# Fitting a helical minibinder to a Vibrionaceae major exported protein

An exposed beta sheet poses an awkward chemical problem. Charged, polar and greasy side chains lie side by side, and a binder has to cover them while making up for the water it displaces. The site considered here, on the major exported protein from Vibrionaceae, consists of such strands and their neighboring loops.

Target sequence: MAHVAYMTISGEKQGLISSGCNTKDSMGNKYQESHTDEITILSCDHHMAKAPHQHGKSHAPIRIIKNIDKSSPLLSTAFARQEHLDCVIHFYRTNEQGYNEKFYSIELTKAIISGMSFALPHTVHAHQEEMHEVIELSYQEIAWQHSISGTMGYDNWDQGGWGE

The starting design was a 65-residue minibinder that faced the site with two helices and the loop between them.

Starting sequence: STPLERAIAEDRGEIGFLIRTIARRERDLRERGSLSALARREIREEIVILQRFLVKVRAQLRRRQ

Predicted starting complex, target first:
């Protein structure tokens, strides 16, 4: 079964950064009309660990790979200004009727973009790979929700919210 | 801090997060005119789920005190 993911993202200064990202002007022919104000996610990675000799646990940033879309200049501005963000990532799976259903989500609050990169892969040697950007989100609060089972997890970063 | 004190602090943090998150979703419904009917329904469903979790965490906190 295929899984797809979309993200909404709002900034304290810029408001809804993901507004209009899944429209034809923003995504070209790849837009998804049912997700108009959401960013299409190509990849999502997250790591958390507790080392034996550390006083607390470590939360690595969430790493998102996404298309270049209408949000891209706004996210660059959010990075440059270290704007505080609220983000929700929704994950979908195909149900028994063949429709995509939302089943899992990750919500980040009091987040910042702690890293960004942009890539245009070699247009001849890597022609199957598309232009993309990587966003790394560091956060003070995180929640996980499995909306079908009705379970939730939550954690915060009590020591100022960044790092350690 | 004791294990009980940590558990109480964790519950209070989660309650605060849930309250703020519900409020943000409600604000979206009031202020985002571009939301489709489907998106509005999904947000309302999210609020119901969040409220259920809020009730659960509040009950858990009461049992600790």
């Amino acid at each position: 079964m295929a899984h797809v993911a979309y993200m909404t993202i709002s900034g304290e200064k810029q408001g809804l950064i993901s507004s209009g990202c899944n429209t034809k002007d923003s995504m070209g022919n790849k837009y998804q009309e049912s997700h108009t104000d959401e960013i299409t996610i190509l990849s999502c990675d997250h790591h958390m660990a507790k080392a034996p000799h550390q006083h607390g646990k470590s939360h690595a940033p969430i790493r998102i790979i996404k298309n270049i879309d209408k949000s891209s200049p706004l996210l660059s501005t959010a990075f440059a200004r270290q704007e505080h963000l609220d983000c929700v990532i929704h994950f979908y799976r195909t149900n028994e009727q063949g429709y995509n259903e939302k089943f899992y989500s990750i919500e980040l609050t009091k987040a910042i973009i702690s890293g960004m990169s942009f890539a245009l892969p070699h247009t001849v040697h890597a022609h199957q790979e598309e232009m993309h950007e990587v966003i790394e989100l560091s956060y003070q609060e995180i929640a996980w929700q499995h909306s079908i089972s009705g379970t939730m997890g939550y954690d915060n970063w009590d020591q100022g919210g960044w790092g350690e | 801090s004791t294990p009980l004190e940590r558990a109480i602090a964790e519950d209070r943090g989660e309650i605060g997060f849930l309250i703020r998150t519900i409020a943000r979703r409600e604000r979206d419904l009031r202020e985002r005119g571009s939301l489709s009917a489907l998106a509005r329904r999904e947000i309302r469903e999210e609020i119901v789920i969040l409220q259920r979790f809020l009730v659960k965490v509040r009950a858990q906190l009461r049992r600790r005190q």

The structures, and whether each replacement helped or hurt binding, were predicted by computation and never checked by experiment. Each variant was made from the running best and compared with it.

## 1. R to Y at position 24

Replacing R with Y at position 24 was disfavored by the calculation. From the binder's first helix, R24 had formed salt bridges with the target's D86 and E107. With tyrosine, the complex could not be modelled reliably, perhaps because a neutral ring cannot offset those acids.

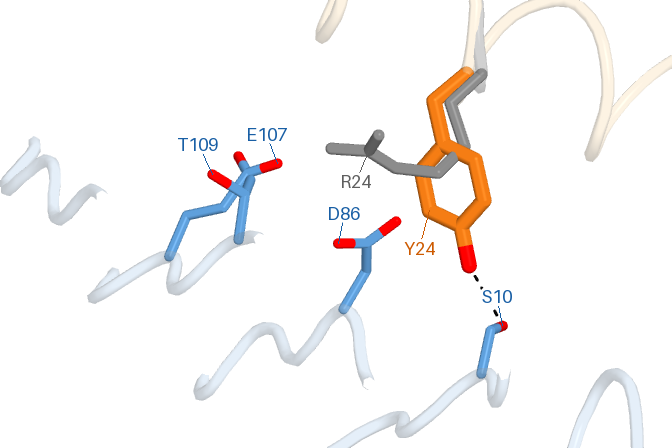
R to Y at binder position 24, with the old side chain in gray, the new one in orange, and target residues S10, D86, E107 and T109 in blue. Only one of the repeated predictions is pictured each time, with dashes for its possible hydrogen bonds; the text follows the consensus of the predictions, so the two can differ.

## 2. T to Y at position 21

The variant with T to Y at position 21 was inferior by the score. This first-helix threonine had only grazed the target's E107. Tyrosine left the binder's placement uncertain, and may have been too large for the space.

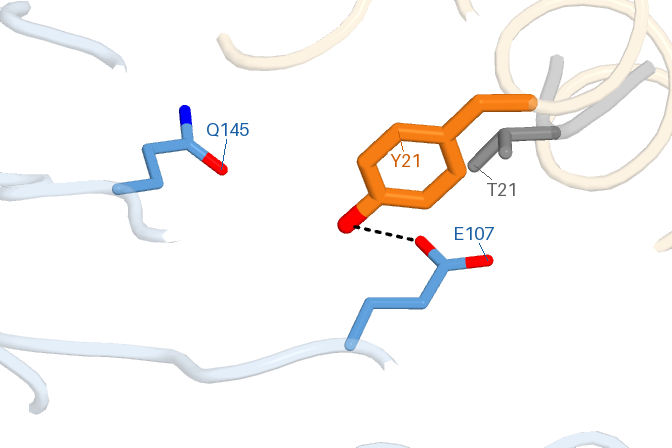
T to Y at position 21, beside the target's E107 and Q145.

## 3. F to I at position 53

Changing F to I at position 53 left the score about level. On the second helix, phenylalanine had rested against the target's Q145, G150, T151 and M152, whereas isoleucine kept only M152. The binder's I49 picked up target G150, though its R24 and E46 each lost a salt bridge. The ring appeared dispensable, but the replacement was not kept.

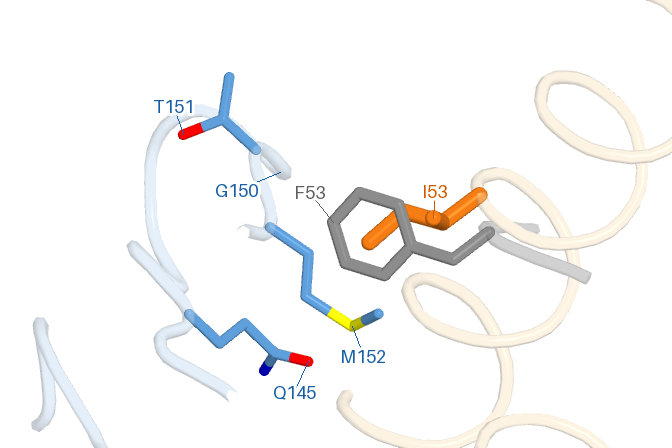
F to I at position 53, with the target's Q145, G150, T151 and M152.

## 4. L to I at position 18

The calculation was largely indifferent to L to I at position 18. Both isomers reached from the first helix to the target's M152, suggesting that either greasy shape would serve. Leucine stayed.

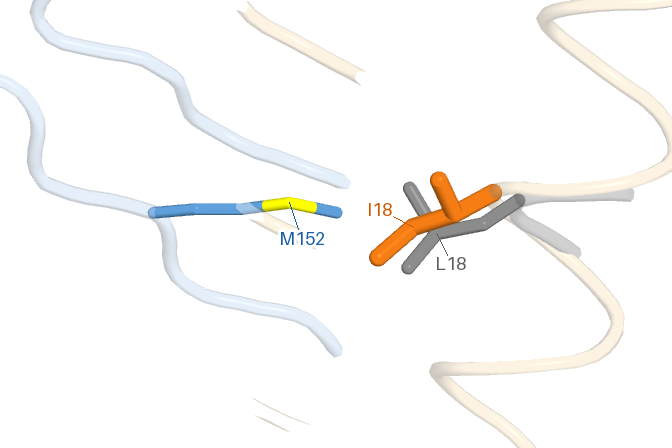
L to I at position 18, next to the target's M152.

## 5. F to L at position 17

F to L at position 17 was strongly disfavored by the calculation. This first-helix ring had lain across the target's E107, T109, E141, A143, M152 and Y154. Leucine gave no dependable binding arrangement, probably because a smaller, branched side chain cannot cover so broad a patch.

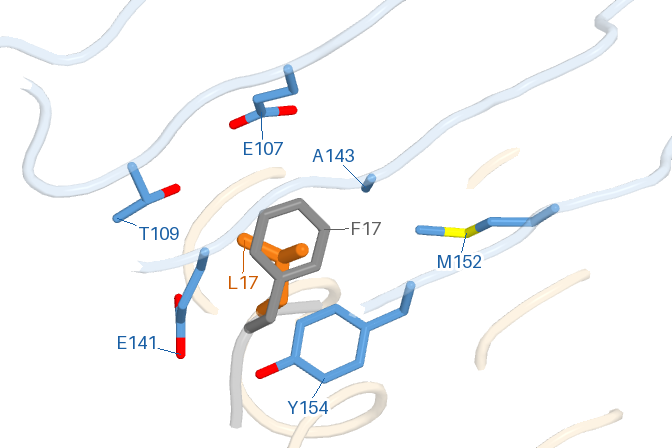
F to L at position 17, among the target's E107, T109, E141, A143, M152 and Y154.

## 6. R to P at position 20

By the score, R to P at position 20 was far inferior. Arginine had paired with the target's E141, despite the like charge of target K110 nearby. Proline removes that charge and tends to break helices, and either effect could explain why no convincing complex emerged.

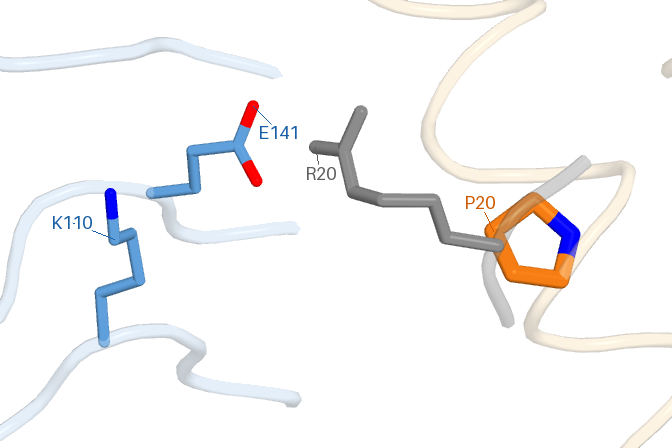
R to P at position 20, near the target's K110 and E141.

## 7. R to N at position 24

The calculation disfavored R to N at position 24. As with tyrosine, the binder could not be placed with confidence. A large and a small neutral residue had now both fallen short, suggesting that the target's D86 and E107 called for a long, positive side chain.

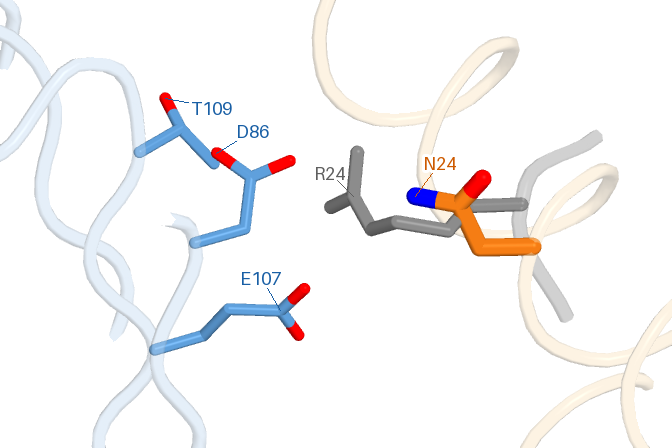
R to N at position 24, with the target's D86, E107 and T109.

## 8. E to F at position 14

E to F at position 14 was superior by the score, and this variant displaced the starting design as the running best. Both first-helix side chains touched the target's M152 and Y154, but an aromatic ring plausibly suits methionine and tyrosine better than a carboxylate does. The binder's L50 also reached M152, while its R24 and E46 lost their salt bridges to target D86 and K102, respectively.

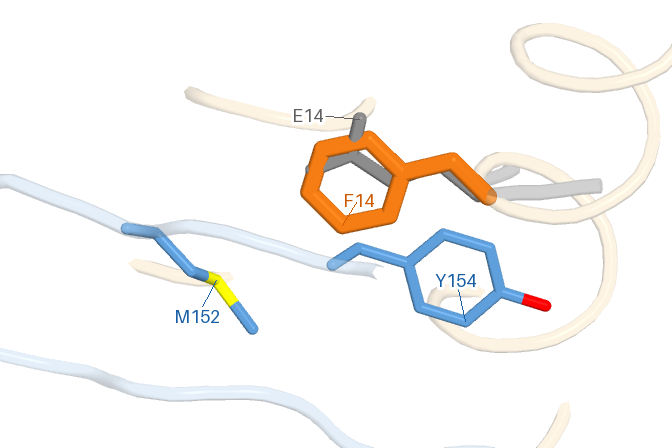
E to F at position 14, against the target's M152 and Y154.

## 9. F to Q at position 14

Compared with the new running best, F to Q at position 14 was disfavored by the calculation. Glutamine still touched the target's Y154, but both it and the binder's L50 lost target M152. The salt bridges to D86 and K102 returned without making up the difference. Nonpolar surface, beyond mere removal of charge, seemed to matter, and F14 was retained.

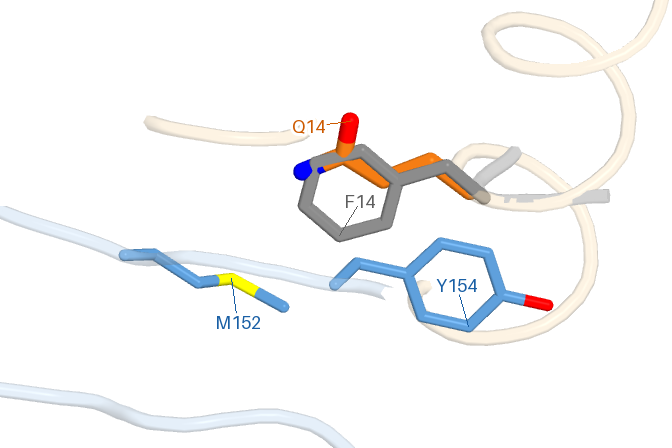
F to Q at position 14, beside the target's M152 and Y154.

## 10. S to E at position 34

Replacing S with E at position 34 proved inferior by the score. In the binder's loop, serine had hydrogen-bonded to the target's D37. Glutamate instead set one negative charge beside another, a likely source of repulsion.

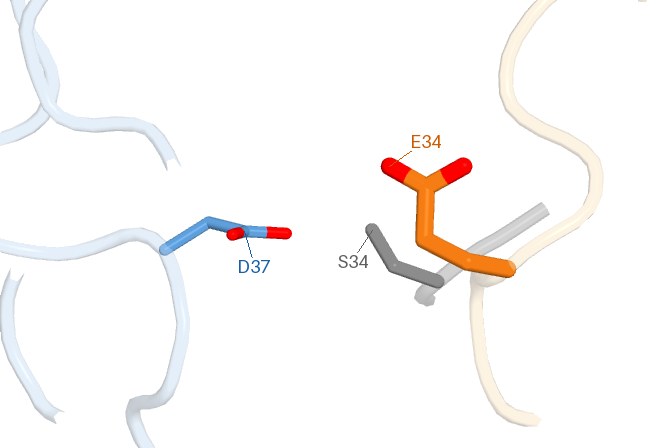
S to E at position 34, next to the target's D37.

## 11. R to I at position 25

The calculation heavily disfavored R to I at position 25. This first-helix arginine had formed a salt bridge with the target's E107, which isoleucine cannot do. The variant had no trustworthy bound model, hinting that the charge pair helped to position the helix.

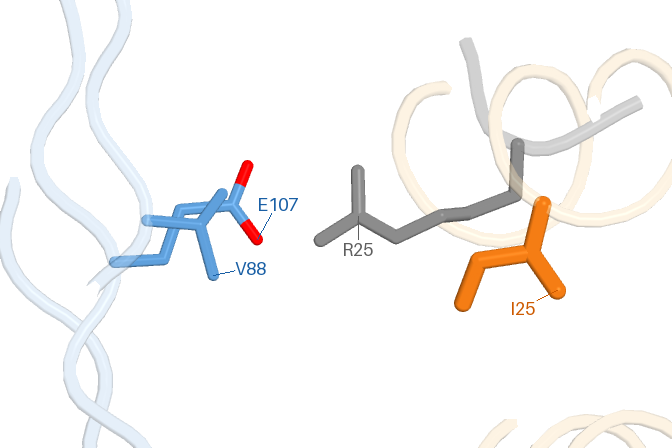
R to I at position 25, with the target's V88 and E107.

## 12. F to N at position 53

With F to N at position 53, the design was far superior by the score and became the running best. Asparagine stayed against the target's M152 and added a hydrogen bond to the backbone of target G150. Since isoleucine had earlier made little difference, that bond was a likelier cause than smaller size.

Other contacts shifted too. The binder's E42 left target K102 to hydrogen-bond with Y92, its E46 regained K102, and its F17 drew away from target E141 and M152.

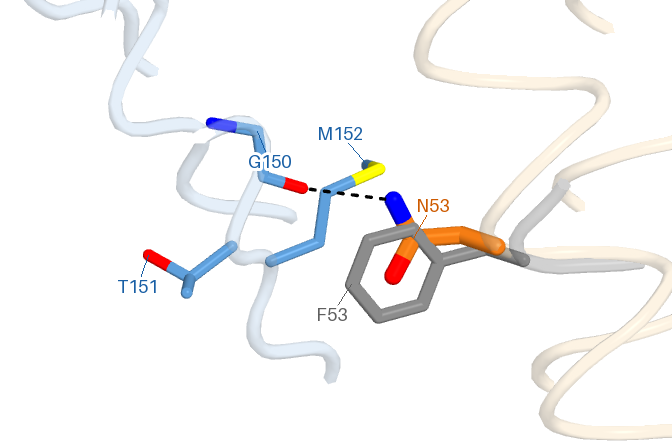
F to N at position 53, alongside the target's G150, T151 and M152.

## 13. E to D at position 46

E to D at position 46 was favored by the calculation and was carried forward with F14 and N53. On the second helix, glutamate's salt bridge to the target's K102 gave way to aspartate's hydrogen bond with target Q145. The charge was unchanged, so the shorter, less flexible side chain may simply have fitted better.

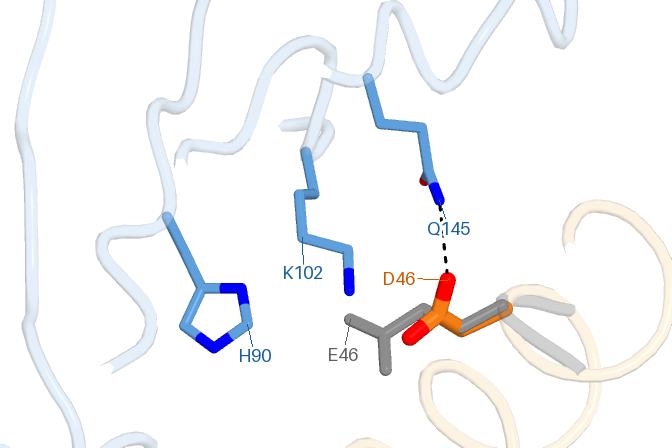
E to D at position 46, with the target's H90, K102 and Q145.

## 14. I to M at position 49

Changing I to M at position 49 gave a variant far inferior by the score. This second-helix isoleucine had nestled against the target's Q145, S147, G150 and M152. Methionine only skimmed that region, and the binder's E42 no longer pressed against target Y92. A compact, branched shape apparently mattered more than greasiness alone.

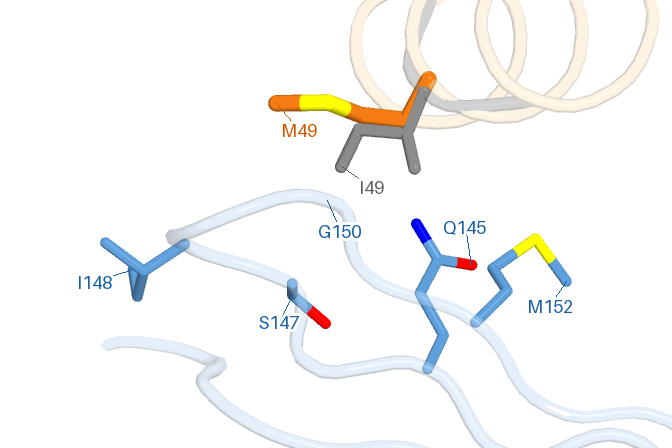
I to M at position 49, near the target's Q145, S147, I148, G150 and M152.

## 15. N to V at position 53

N to V at position 53 was disfavored by the calculation. Valine preserved the contact with the target's M152, but its side chain could not hydrogen-bond to the backbone of target G150. This supported the idea that asparagine's advantage lay in its amide.

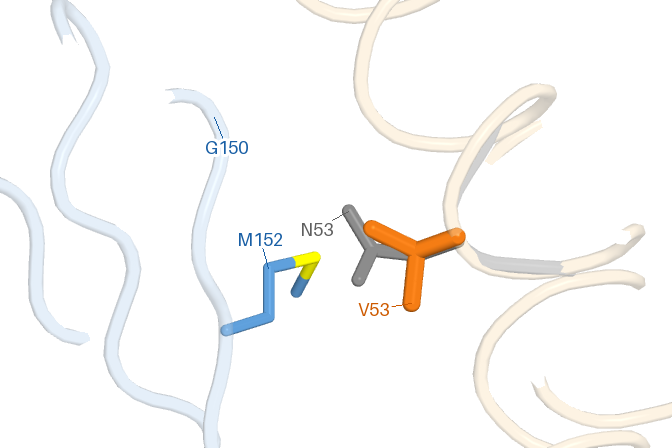
N to V at position 53, beside the target's G150 and M152.

## 16. R to F at position 32

By the score, R to F at position 32 was inferior. From the binder's loop, arginine had leaned on the target's L16 and paired with its D37. Phenylalanine found no lasting contact, and the binder's S34 lost its own bond to D37, suggesting that arginine had steadied the loop.

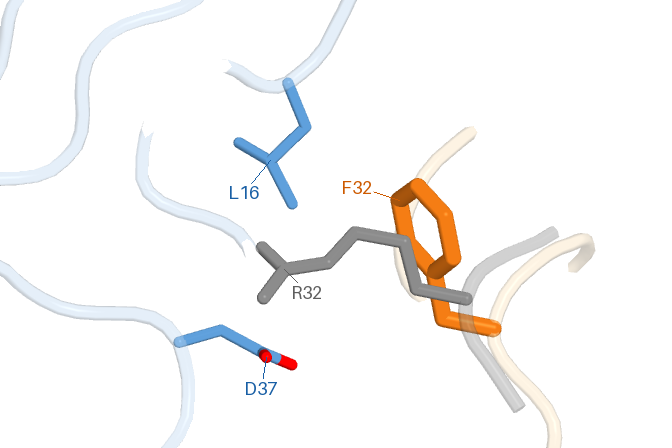
R to F at position 32, with the target's L16 and D37.

## The overall best design

Variant 13 was the best of the series, and far superior to the start by the score. It combined E to F at position 14, E to D at position 46 and F to N at position 53, and its interface was predicted with confidence.

Final sequence: STPLERAIAEDRGFIGFLIRTIARRERDLRERGSLSALARREIREDIVILQRNLVKVRAQLRRRQ

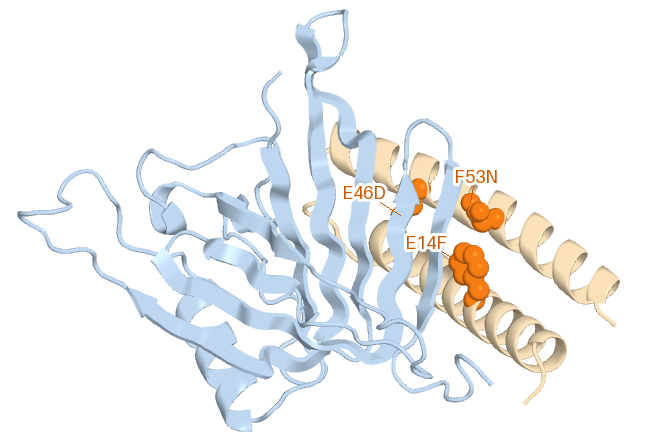
The whole final complex, with the target in pale blue, the binder in pale orange and the side chains that differ from the start as orange spheres.

## What this target wants from a binder

On the binder's first helix, the predictions favored phenylalanine at positions 14 and 17, around the target's Y154, with leucine or isoleucine at 18 against target M152. They also favored arginine at 20, 24 and 25, facing the target's E141 and E107. In the binder's loop, they preferred R32 and S34 as partners for target D37.

On the second helix, the predictions favored compact side chains: aspartate at 46 to hydrogen-bond with target Q145, isoleucine at 49 for close packing, and asparagine at 53 to reach the target backbone at G150.

They argued against neutral replacements for those arginines, especially proline at 20 or isoleucine at 25. Also disfavored were a polar residue at 14, the smaller leucine at 17, a bulky ring at 21, an acid at 34, flexible methionine at 49 and a purely nonpolar side chain at 53.